# Shaping a nanobody against an MPN domain protein

The surface this nanobody covers is made of helices, neighbouring strands and loops, with greasy side chains lying among charged ones. It belongs to an MPN domain-containing protein from *Coprobacillus cateniformis*. All structures and binding effects described here are computed, not measured.

Target sequence, possibly a single domain: MNKLDRIKEFLINDIHLSKEAEEVVLLIGLDTQLNMTGFFEVSRGSIEESLCVPRDVFKRLLLANASAFVIAHNHPSENPEPSLEDINNARALREASEIMGIKMVDYLIAAGDNIISFKKENIF

Starting nanobody: QVQLVESGGGLVRTGGSLRLSCAASGSLSENYPIKWYRQAPGLQREWIATIVHGTRKKYASSVEGRFTGSRENEETVYLYLNNLEPEDTAVYYCEVFDFNEDRSYWGQGTQVTVSS

A model of the two together, with the target as the first chain:
Amino acid sequence: MNKLDRIKEFLINDIHLSKEAEEVVLLIGLDTQLNMTGFFEVSRGSIEESLCVPRDVFKRLLLANASAFVIAHNHPSENPEPSLEDINNARALREASEIMGIKMVDYLIAAGDNIISFKKENIF
Amino acid sequence: QVQLVESGGGLVRTGGSLRLSCAASGSLSENYPIKWYRQAPGLQREWIATIVHGTRKKYASSVEGRFTGSRENEETVYLYLNNLEPEDTAVYYCEVFDFNEDRSYWGQGTQVTVSS
Repeated sequence: MNKLDRIKEFLINDIHLSKEAEEVVLLIGLDTQLNMTGFFEVSRGSIEESLCVPRDVFKRLLLANASAFVIAHNHPSENPEPSLEDINNARALREASEIMGIKMVDYLIAAGDNIISFKKENIF
Repeated sequence: QVQLVESGGGLVRTGGSLRLSCAASGSLSENYPIKWYRQAPGLQREWIATIVHGTRKKYASSVEGRFTGSRENEETVYLYLNNLEPEDTAVYYCEVFDFNEDRSYWGQGTQVTVSS
């Protein structure tokens, strides 16, 4: 099983991201061998201003000496469909990651027992 | 490798409280999820709590509001069991998952018995 598939299992089976009652954004920092260098909760709550801004992501990645990352959030409704806001956030983080030189490996949405990979779904 | 030892179990009356501890033989990364499970006689092992970073905590619905987990330091995690009921009688286990090694470490368990 590759490291990226293990990240999905980790988020469901060990972190229980799909059991969150509110929207939670998690960040996994990785080294060049895809070993975890850090694990962070970046935001929590469904307030309209609960944006995952690049500053909050990259400050954590720099402190963790990460060279790559995965970001994930849940949909408490269990609806797996990415919103337009989700897509825009993922694209903004990808653009920032290219400037920062820290690779965005994937953006994941956990909904019930499902995980949607933006990379696998060709959203970016 | 890492050894885990649970302690703090015992016999308690309904409505009572206990503090379980999970002690590691070495320092544990803050990134490692520490999970609590229990197994009642004749039943499958049940997940009851997960603690990451000492501050991110999740609980099974069966224990939420009554049980509270906390991380004391790099080697010790606690589980506070409050308002215990006979249905809480079980062997309680802690597990630590090391993502980078893809490996779980388990303790031997500590018995909790709740009498009426």

Residues are numbered sequentially along each chain, not by an antibody scheme. Every substitution is in the binder, and each design is built on and compared with the current lead, initially the starting nanobody.

## The helical face and its borders

Q: What happens with phenylalanine in place of Lys58 and glutamate in place of Phe99?

A: The design is predicted to bind much more weakly, and the lead stays. In the lead, Lys58 in CDR2 forms a salt bridge with target Glu20, while Phe99 in CDR3 rests on target Arg6, Ile7, Phe10 and Met36. The variant has no reliable pose. A charge in that largely greasy patch may be costly, but neither substitution is tested alone.

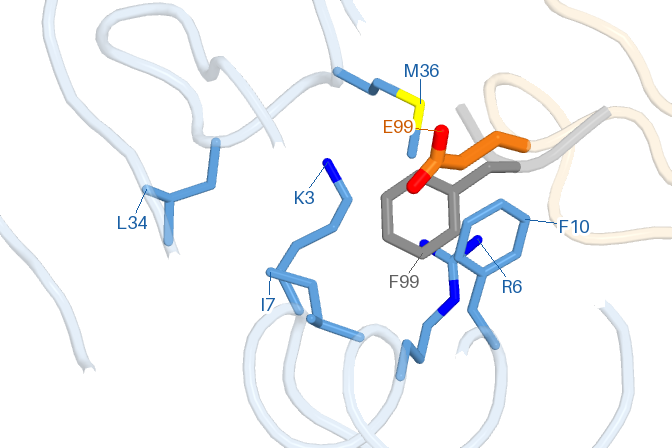
Glutamate in place of Phe99, laid onto the earlier design's pose near target Arg6, Ile7, Phe10 and Met36, with the old side chain gray, the new one orange and target residues blue. Throughout, dashed lines are the polar contacts of just the one model drawn; only those that persist from model to model count as bonds in the text.

Q: How about histidine in place of Lys35 and tyrosine in place of Lys58?

A: The pair greatly underperforms in silico and is dropped. Lys35 in CDR1 hydrogen-bonds to the backbone of target Asn13 and pairs with target Asp14. Removing both lysines gives up salt bridges to the target's Asp14 and Glu20, though without a dependable pose the cause remains uncertain.

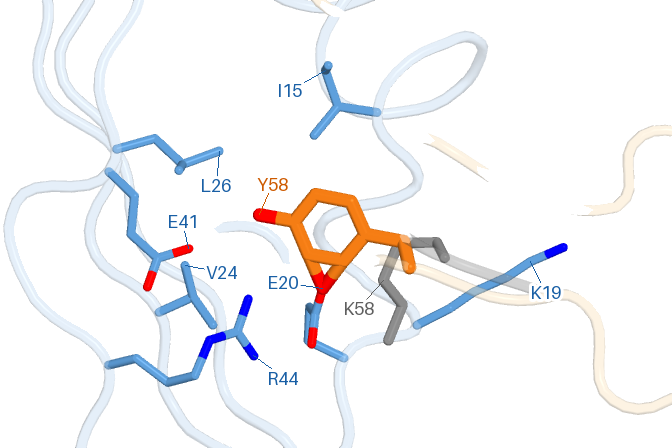
Tyrosine in place of Lys58, with target Ile15, Lys19 and Glu20.

Q: What comes of tryptophan in place of Phe99 and tyrosine in place of Asp102?

A: These are expected to reduce affinity sharply, so neither is kept. Asp102 in CDR3 forms a salt bridge with target Arg6, which Phe99 also touches. Two larger rings might crowd this spot, but the model finds no convincing placement to show it.

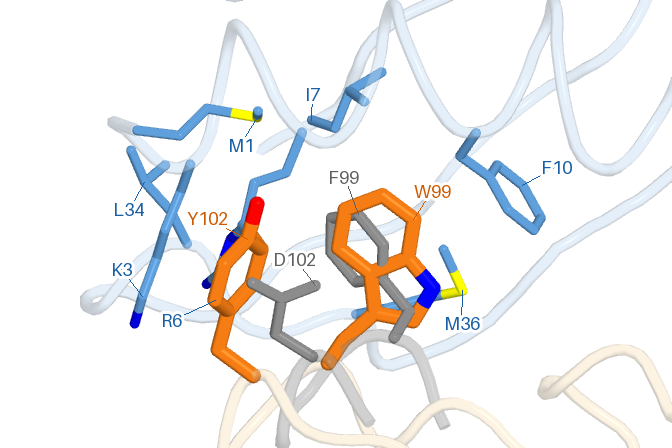
Tryptophan in place of Phe99 and tyrosine in place of Asp102, with target Arg6, Ile7, Phe10 and Met36.

Q: What does valine in place of Phe99 do alone?

A: It is predicted to weaken binding, and the lead stands. Valine is hydrophobic but offers less surface to the target patch around Ile7 and Phe10. That may matter in this particular background, although the pose is too uncertain to tell.

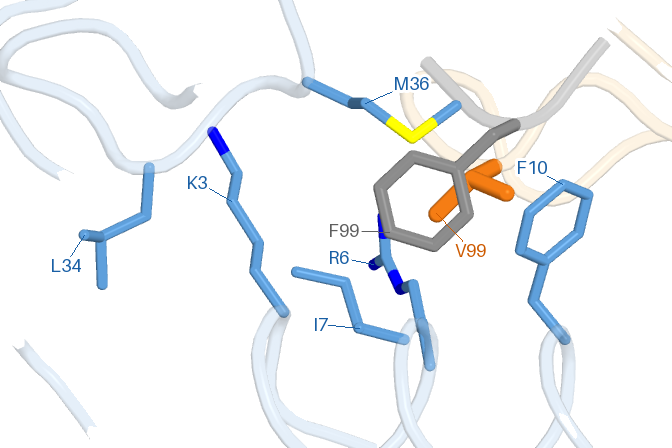
Valine in place of Phe99, with target Arg6, Ile7, Phe10 and Met36.

## CDR2 and the charged rim

Q: And isoleucine in place of Val52?

A: Predicted binding is about the same, so valine stays. Val52 in CDR2 lies against target Phe39, whereas isoleucine leans on target Ile15. One hydrophobic contact seems simply to replace another.

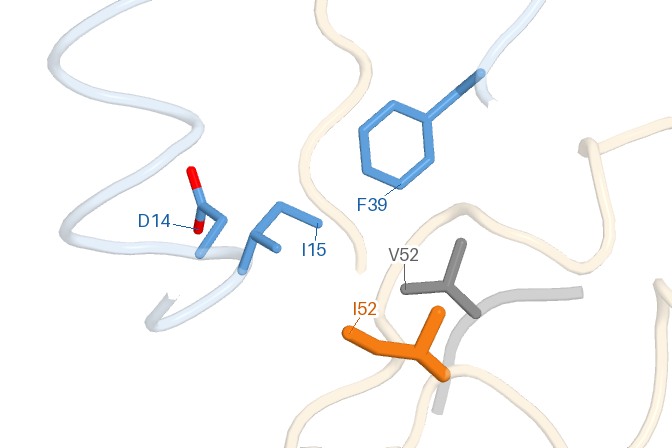
Isoleucine in place of Val52, with target Ile15 and Phe39.

Q: What follows from glycine in place of His53 and phenylalanine in place of Lys58?

A: The design is predicted to bind more tightly and becomes the current lead. Glycine gives up histidine's packing and backbone hydrogen bond with target Phe39. Phe58 loses the salt bridge but spreads across target His16, Lys19 and Glu20, whose ring and carbon chains can support an aromatic face.

Elsewhere, binder Tyr32 gains target Phe10, and binder Arg56 settles against target Glu20 and Arg44 while losing its hydrogen bond to the backbone of target Ile15. Broader packing may outweigh the lost polar contacts, but the credit belongs to the pair.

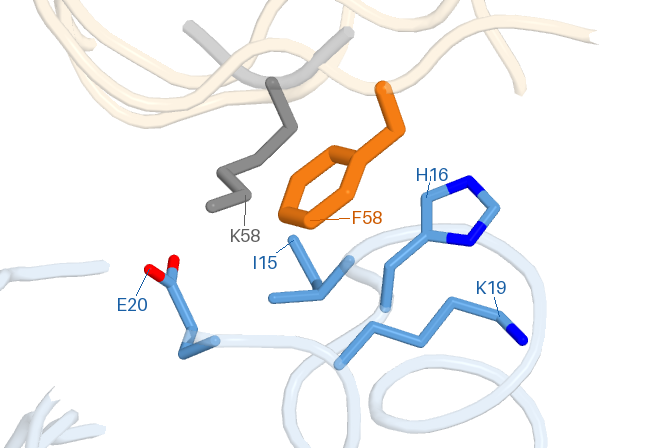
Phenylalanine in place of Lys58, with target His16, Lys19 and Glu20.

## Around the target's Asp14 and Phe39

Q: How does the binder fare with arginine in place of Glu95 and glycine in place of Asp102?

A: Together they are expected to enhance affinity, and both are carried forward. Glu95 in CDR3 has no lasting target contact, whereas arginine forms a salt bridge with target Asp14 as binder Lys35 loses its own. Glycine surrenders the salt bridge to target Arg6, but binder Phe97 now packs against that arginine and the backbone of binder Asn100 hydrogen-bonds to it. Better charge matching, a more accommodating loop, or both could be responsible.

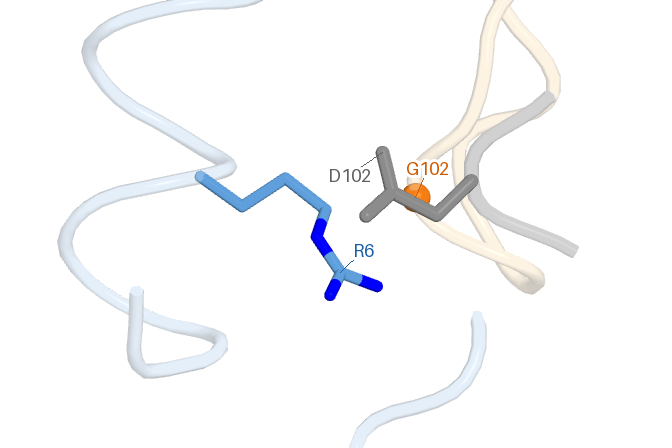
Glycine in place of Asp102, with target Arg6.

Q: What about phenylalanine in place of Asn31 and aspartate in place of Gly54?

A: By the model, this design is far less likely to bind, and it is set aside. Asn31 in CDR1 only grazes target Phe39, while the new ring covers target Met36, Gly38 and Phe39. Position 54 in CDR2 makes no steady contact either way. Binder Lys35 regains its salt bridge, but binder Tyr32 leaves target Phe10 and binder Asn100 loses its bond to target Arg6. New contacts may come at the expense of more useful ones.

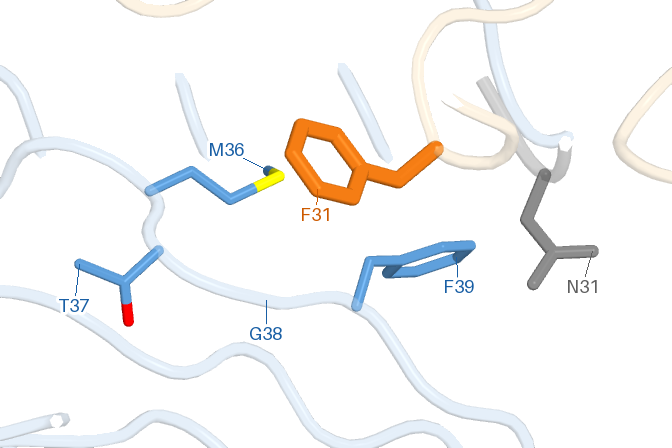
Phenylalanine in place of Asn31, with target Met36, Gly38 and Phe39 and the old binder laid onto the new pose.

Q: Does valine in place of Arg103 matter?

A: It performs about equally in silico, and the lead is unchanged. Neither side chain at this CDR3 position holds on to the target, which probably explains the indifference.

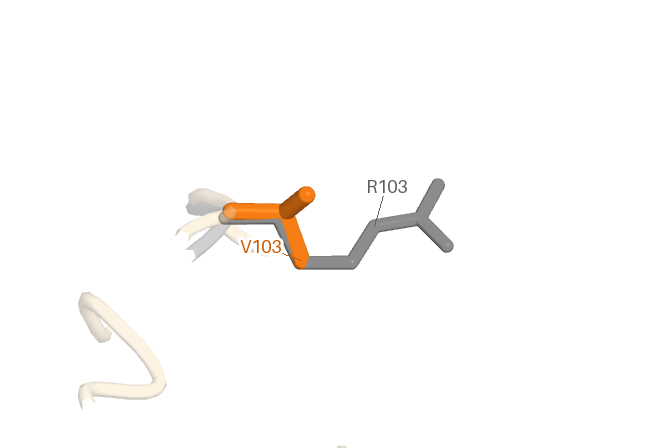
Valine in place of Arg103, with no target residue close enough to draw.

Q: What results from phenylalanine in place of Asn31 with glutamate in place of Arg95?

A: The combination is predicted to weaken binding greatly and is discarded. Phe31 lies along the target from Met36 to Phe39, and binder Tyr32 again loses target Phe10. Glutamate cannot keep arginine's salt bridge with target Asp14, which returns to binder Lys35. Either substitution could contribute.

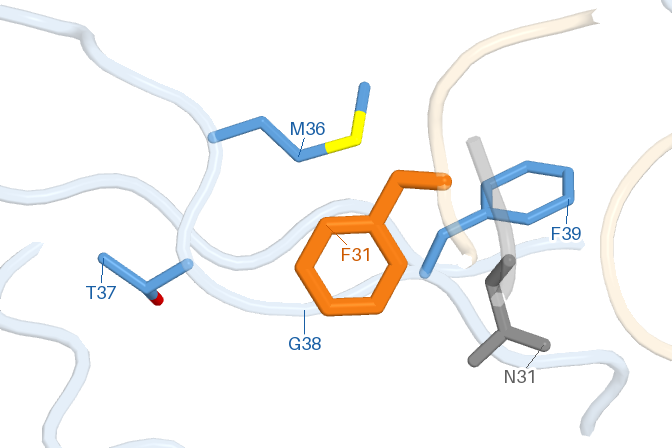
Phenylalanine in place of Asn31, beside target Met36, Thr37, Gly38 and Phe39, with the old binder laid onto the new pose.

Q: And phenylalanine in place of Asn31 with arginine in place of Ser104?

A: Binding is predicted to be much weaker, so the lead holds. Position 104 in CDR3 stays clear of the target, while Phe31 reaches target Met36, Gly38 and Phe39. Binder Tyr32 and Phe97 both lose target Phe10, and framework Trp47 loses target His16. The recurring pattern suggests that a ring at 31 disturbs neighbouring packing, though it is never tested alone.

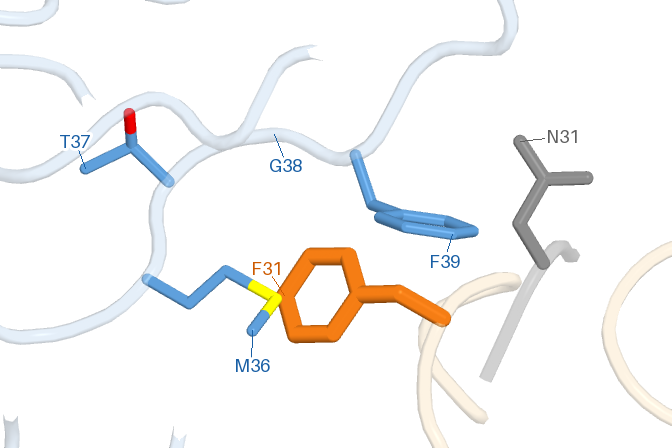
Phenylalanine in place of Asn31, near target Met36, Gly38 and Phe39, with the old binder laid onto the new pose.

Q: What is the effect of leucine in place of Lys35 and tyrosine in place of Phe97?

A: The design underperforms badly in silico and is not kept. Leucine cannot make lysine's hydrogen bond to the backbone of target Asn13. Tyrosine adds a hydroxyl to a ring that sits against target Arg6, Phe10 and Asp14. Either might be disruptive, and no trustworthy pose emerges to distinguish them.

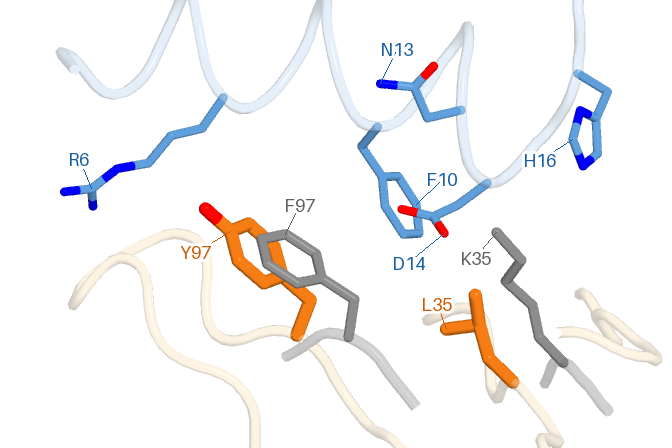
Leucine in place of Lys35 and tyrosine in place of Phe97, with target Arg6, Phe10, Asn13 and Asp14.

## The hydrophobic patch and the target's Arg44

Q: What happens with aspartate in place of Gly54 and valine in place of Phe99?

A: The pair is predicted to strengthen binding and becomes the current lead. Val99 keeps the packing on target Arg6, Ile7, Phe10 and Met36, along with the backbone hydrogen bond to Arg6. Asp54 finds no steady partner, and binder Pro33 gains target Phe39. These contacts do not fully explain the gain. Valine alone fared worse earlier, so its effect apparently depends on the rest of the binder.

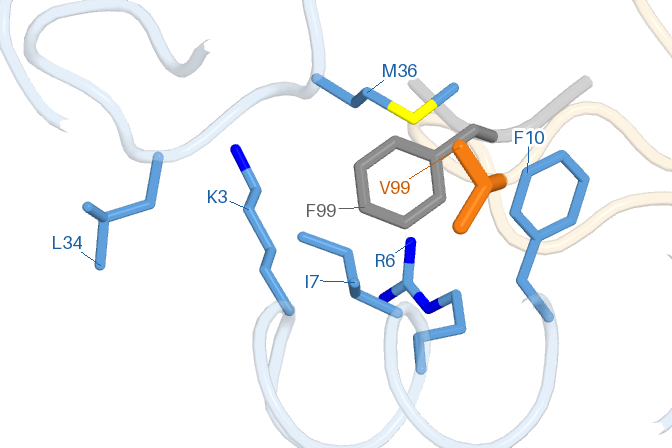
Valine in place of Phe99, beside target Arg6, Ile7, Phe10 and Met36.

Q: What does serine in place of Arg56 do?

A: This design is predicted to bind more tightly and takes over as lead. Arg56 in CDR2 rests on target Glu20 but brings its positive charge close to target Arg44. Small, neutral serine hydrogen-bonds to both, and binder Val52 gains target Ile15. Relief of charge repulsion is a plausible reason, and here the substitution acts alone.

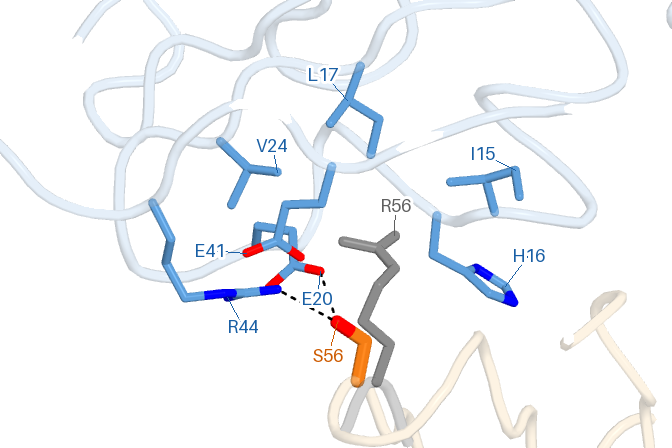
Serine in place of Arg56, with target Glu20, Glu41 and Arg44.

## CDR1 and the target's His16 loop

Q: How about threonine in place of Ser29 and asparagine in place of Lys35?

A: They are expected to reduce affinity steeply, and neither is retained. Ser29 in CDR1 brushes the target from Met36 to Phe39, while threonine makes no lasting contact. The shorter Asn35 bonds to the backbone of target Asp14 instead of Asn13. The pose shifts, and despite some new contacts, binder Tyr32 loses target Phe10 and binder Thr50 loses its hydrogen bond to target His16. Lysine's reach may help hold the binder in position.

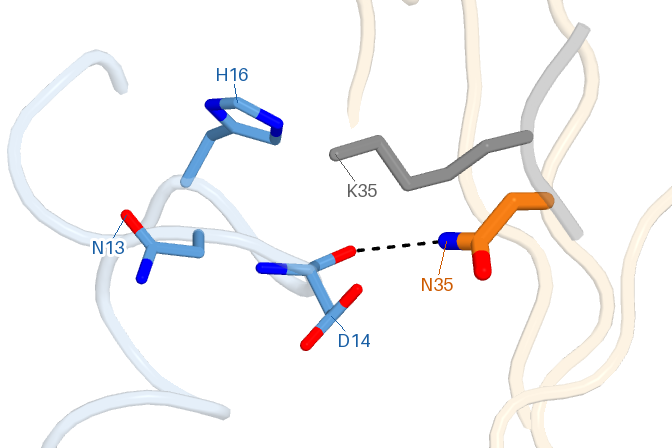
Asparagine in place of Lys35, with target Asn13, Asp14 and His16.

Q: What follows from alanine in place of Lys35 and leucine in place of Phe58?

A: The model makes this design much less likely to bind, and the lead stays. Alanine loses lysine's contacts with target Asn13 and Asp14. Leucine keeps target His16 and Glu20 but trades Lys19 for Ile15. The pose moves, with binder Glu30 forming backbone bonds to target Thr37 and Phe39 while binder Thr50 leaves target His16. This again points to Lys35 as an anchor, though leucine may share the cost.

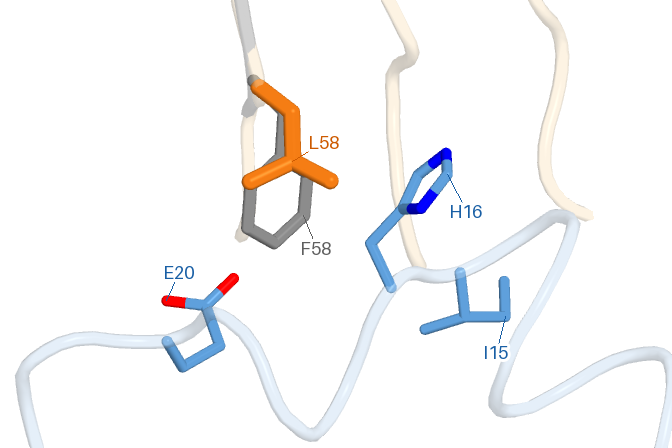
Leucine in place of Phe58, with target Ile15, His16 and Glu20 and the old binder laid onto the new pose.

Q: And arginine in place of Ser29?

A: It is predicted to weaken binding and is not adopted. Serine's light touch on the target from Met36 to Phe39 disappears, arginine gains nothing steady, and binder Val52 loses target Phe39. A long, charged side chain seems poorly suited to this uncharged edge.

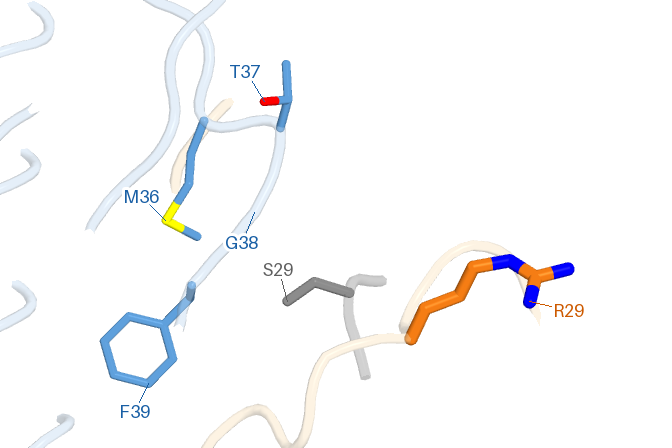
Arginine in place of Ser29, with target Met36, Thr37, Gly38 and Phe39.

## What the target wants from a binder

The best design overall is the lead that introduced Ser56. It carries Gly53, Asp54, Ser56, Phe58, Arg95, Val99 and Gly102, has a confidently modelled interface, and is predicted to bind far more tightly than the starting nanobody.

Final sequence: QVQLVESGGGLVRTGGSLRLSCAASGSLSENYPIKWYRQAPGLQREWIATIVGDTSKFYASSVEGRFTGSRENEETVYLYLNNLEPEDTAVYYCRVFDVNEGRSYWGQGTQVTVSS

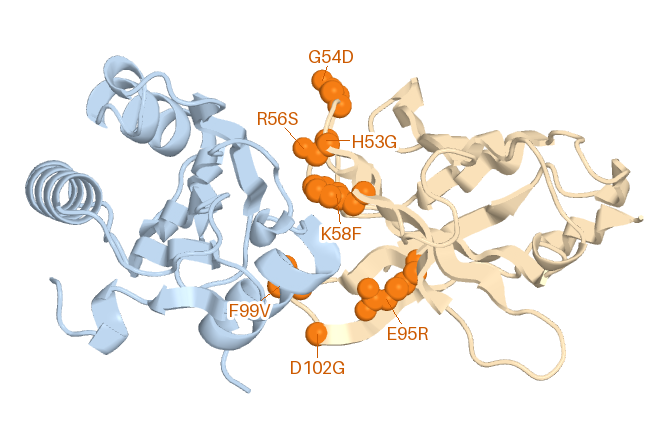
The whole final complex, with the target pale blue, the binder pale orange and side chains that differ from the start as orange spheres.

The predictions favor hydrophobic cover for the target's Ile7, Phe10, Ile15, Met36 and Phe39, shared among binder Tyr32, Pro33, Val52, Phe97 and position 99, where phenylalanine or valine serves depending on context. Binder Asn100 adds hydrogen bonds to target Arg6 and the backbone of target Met36.

Near target Asn13 and Asp14, they favor long, positive side chains: Lys35 for the backbone hydrogen bond and Arg95 for the salt bridge. Around target His16, Lys19 and Glu20, they favor Phe58, supported by Trp47 and Thr50. Between target Glu20 and Arg44, the preferred residue at 56 is a small, neutral hydrogen-bond partner.

The predictions argue against positive charge at 56 and arginine at 29. They also discourage replacing Lys35, putting phenylalanine at 31, or putting glutamate or tryptophan at 99, though those warnings rest on paired substitutions.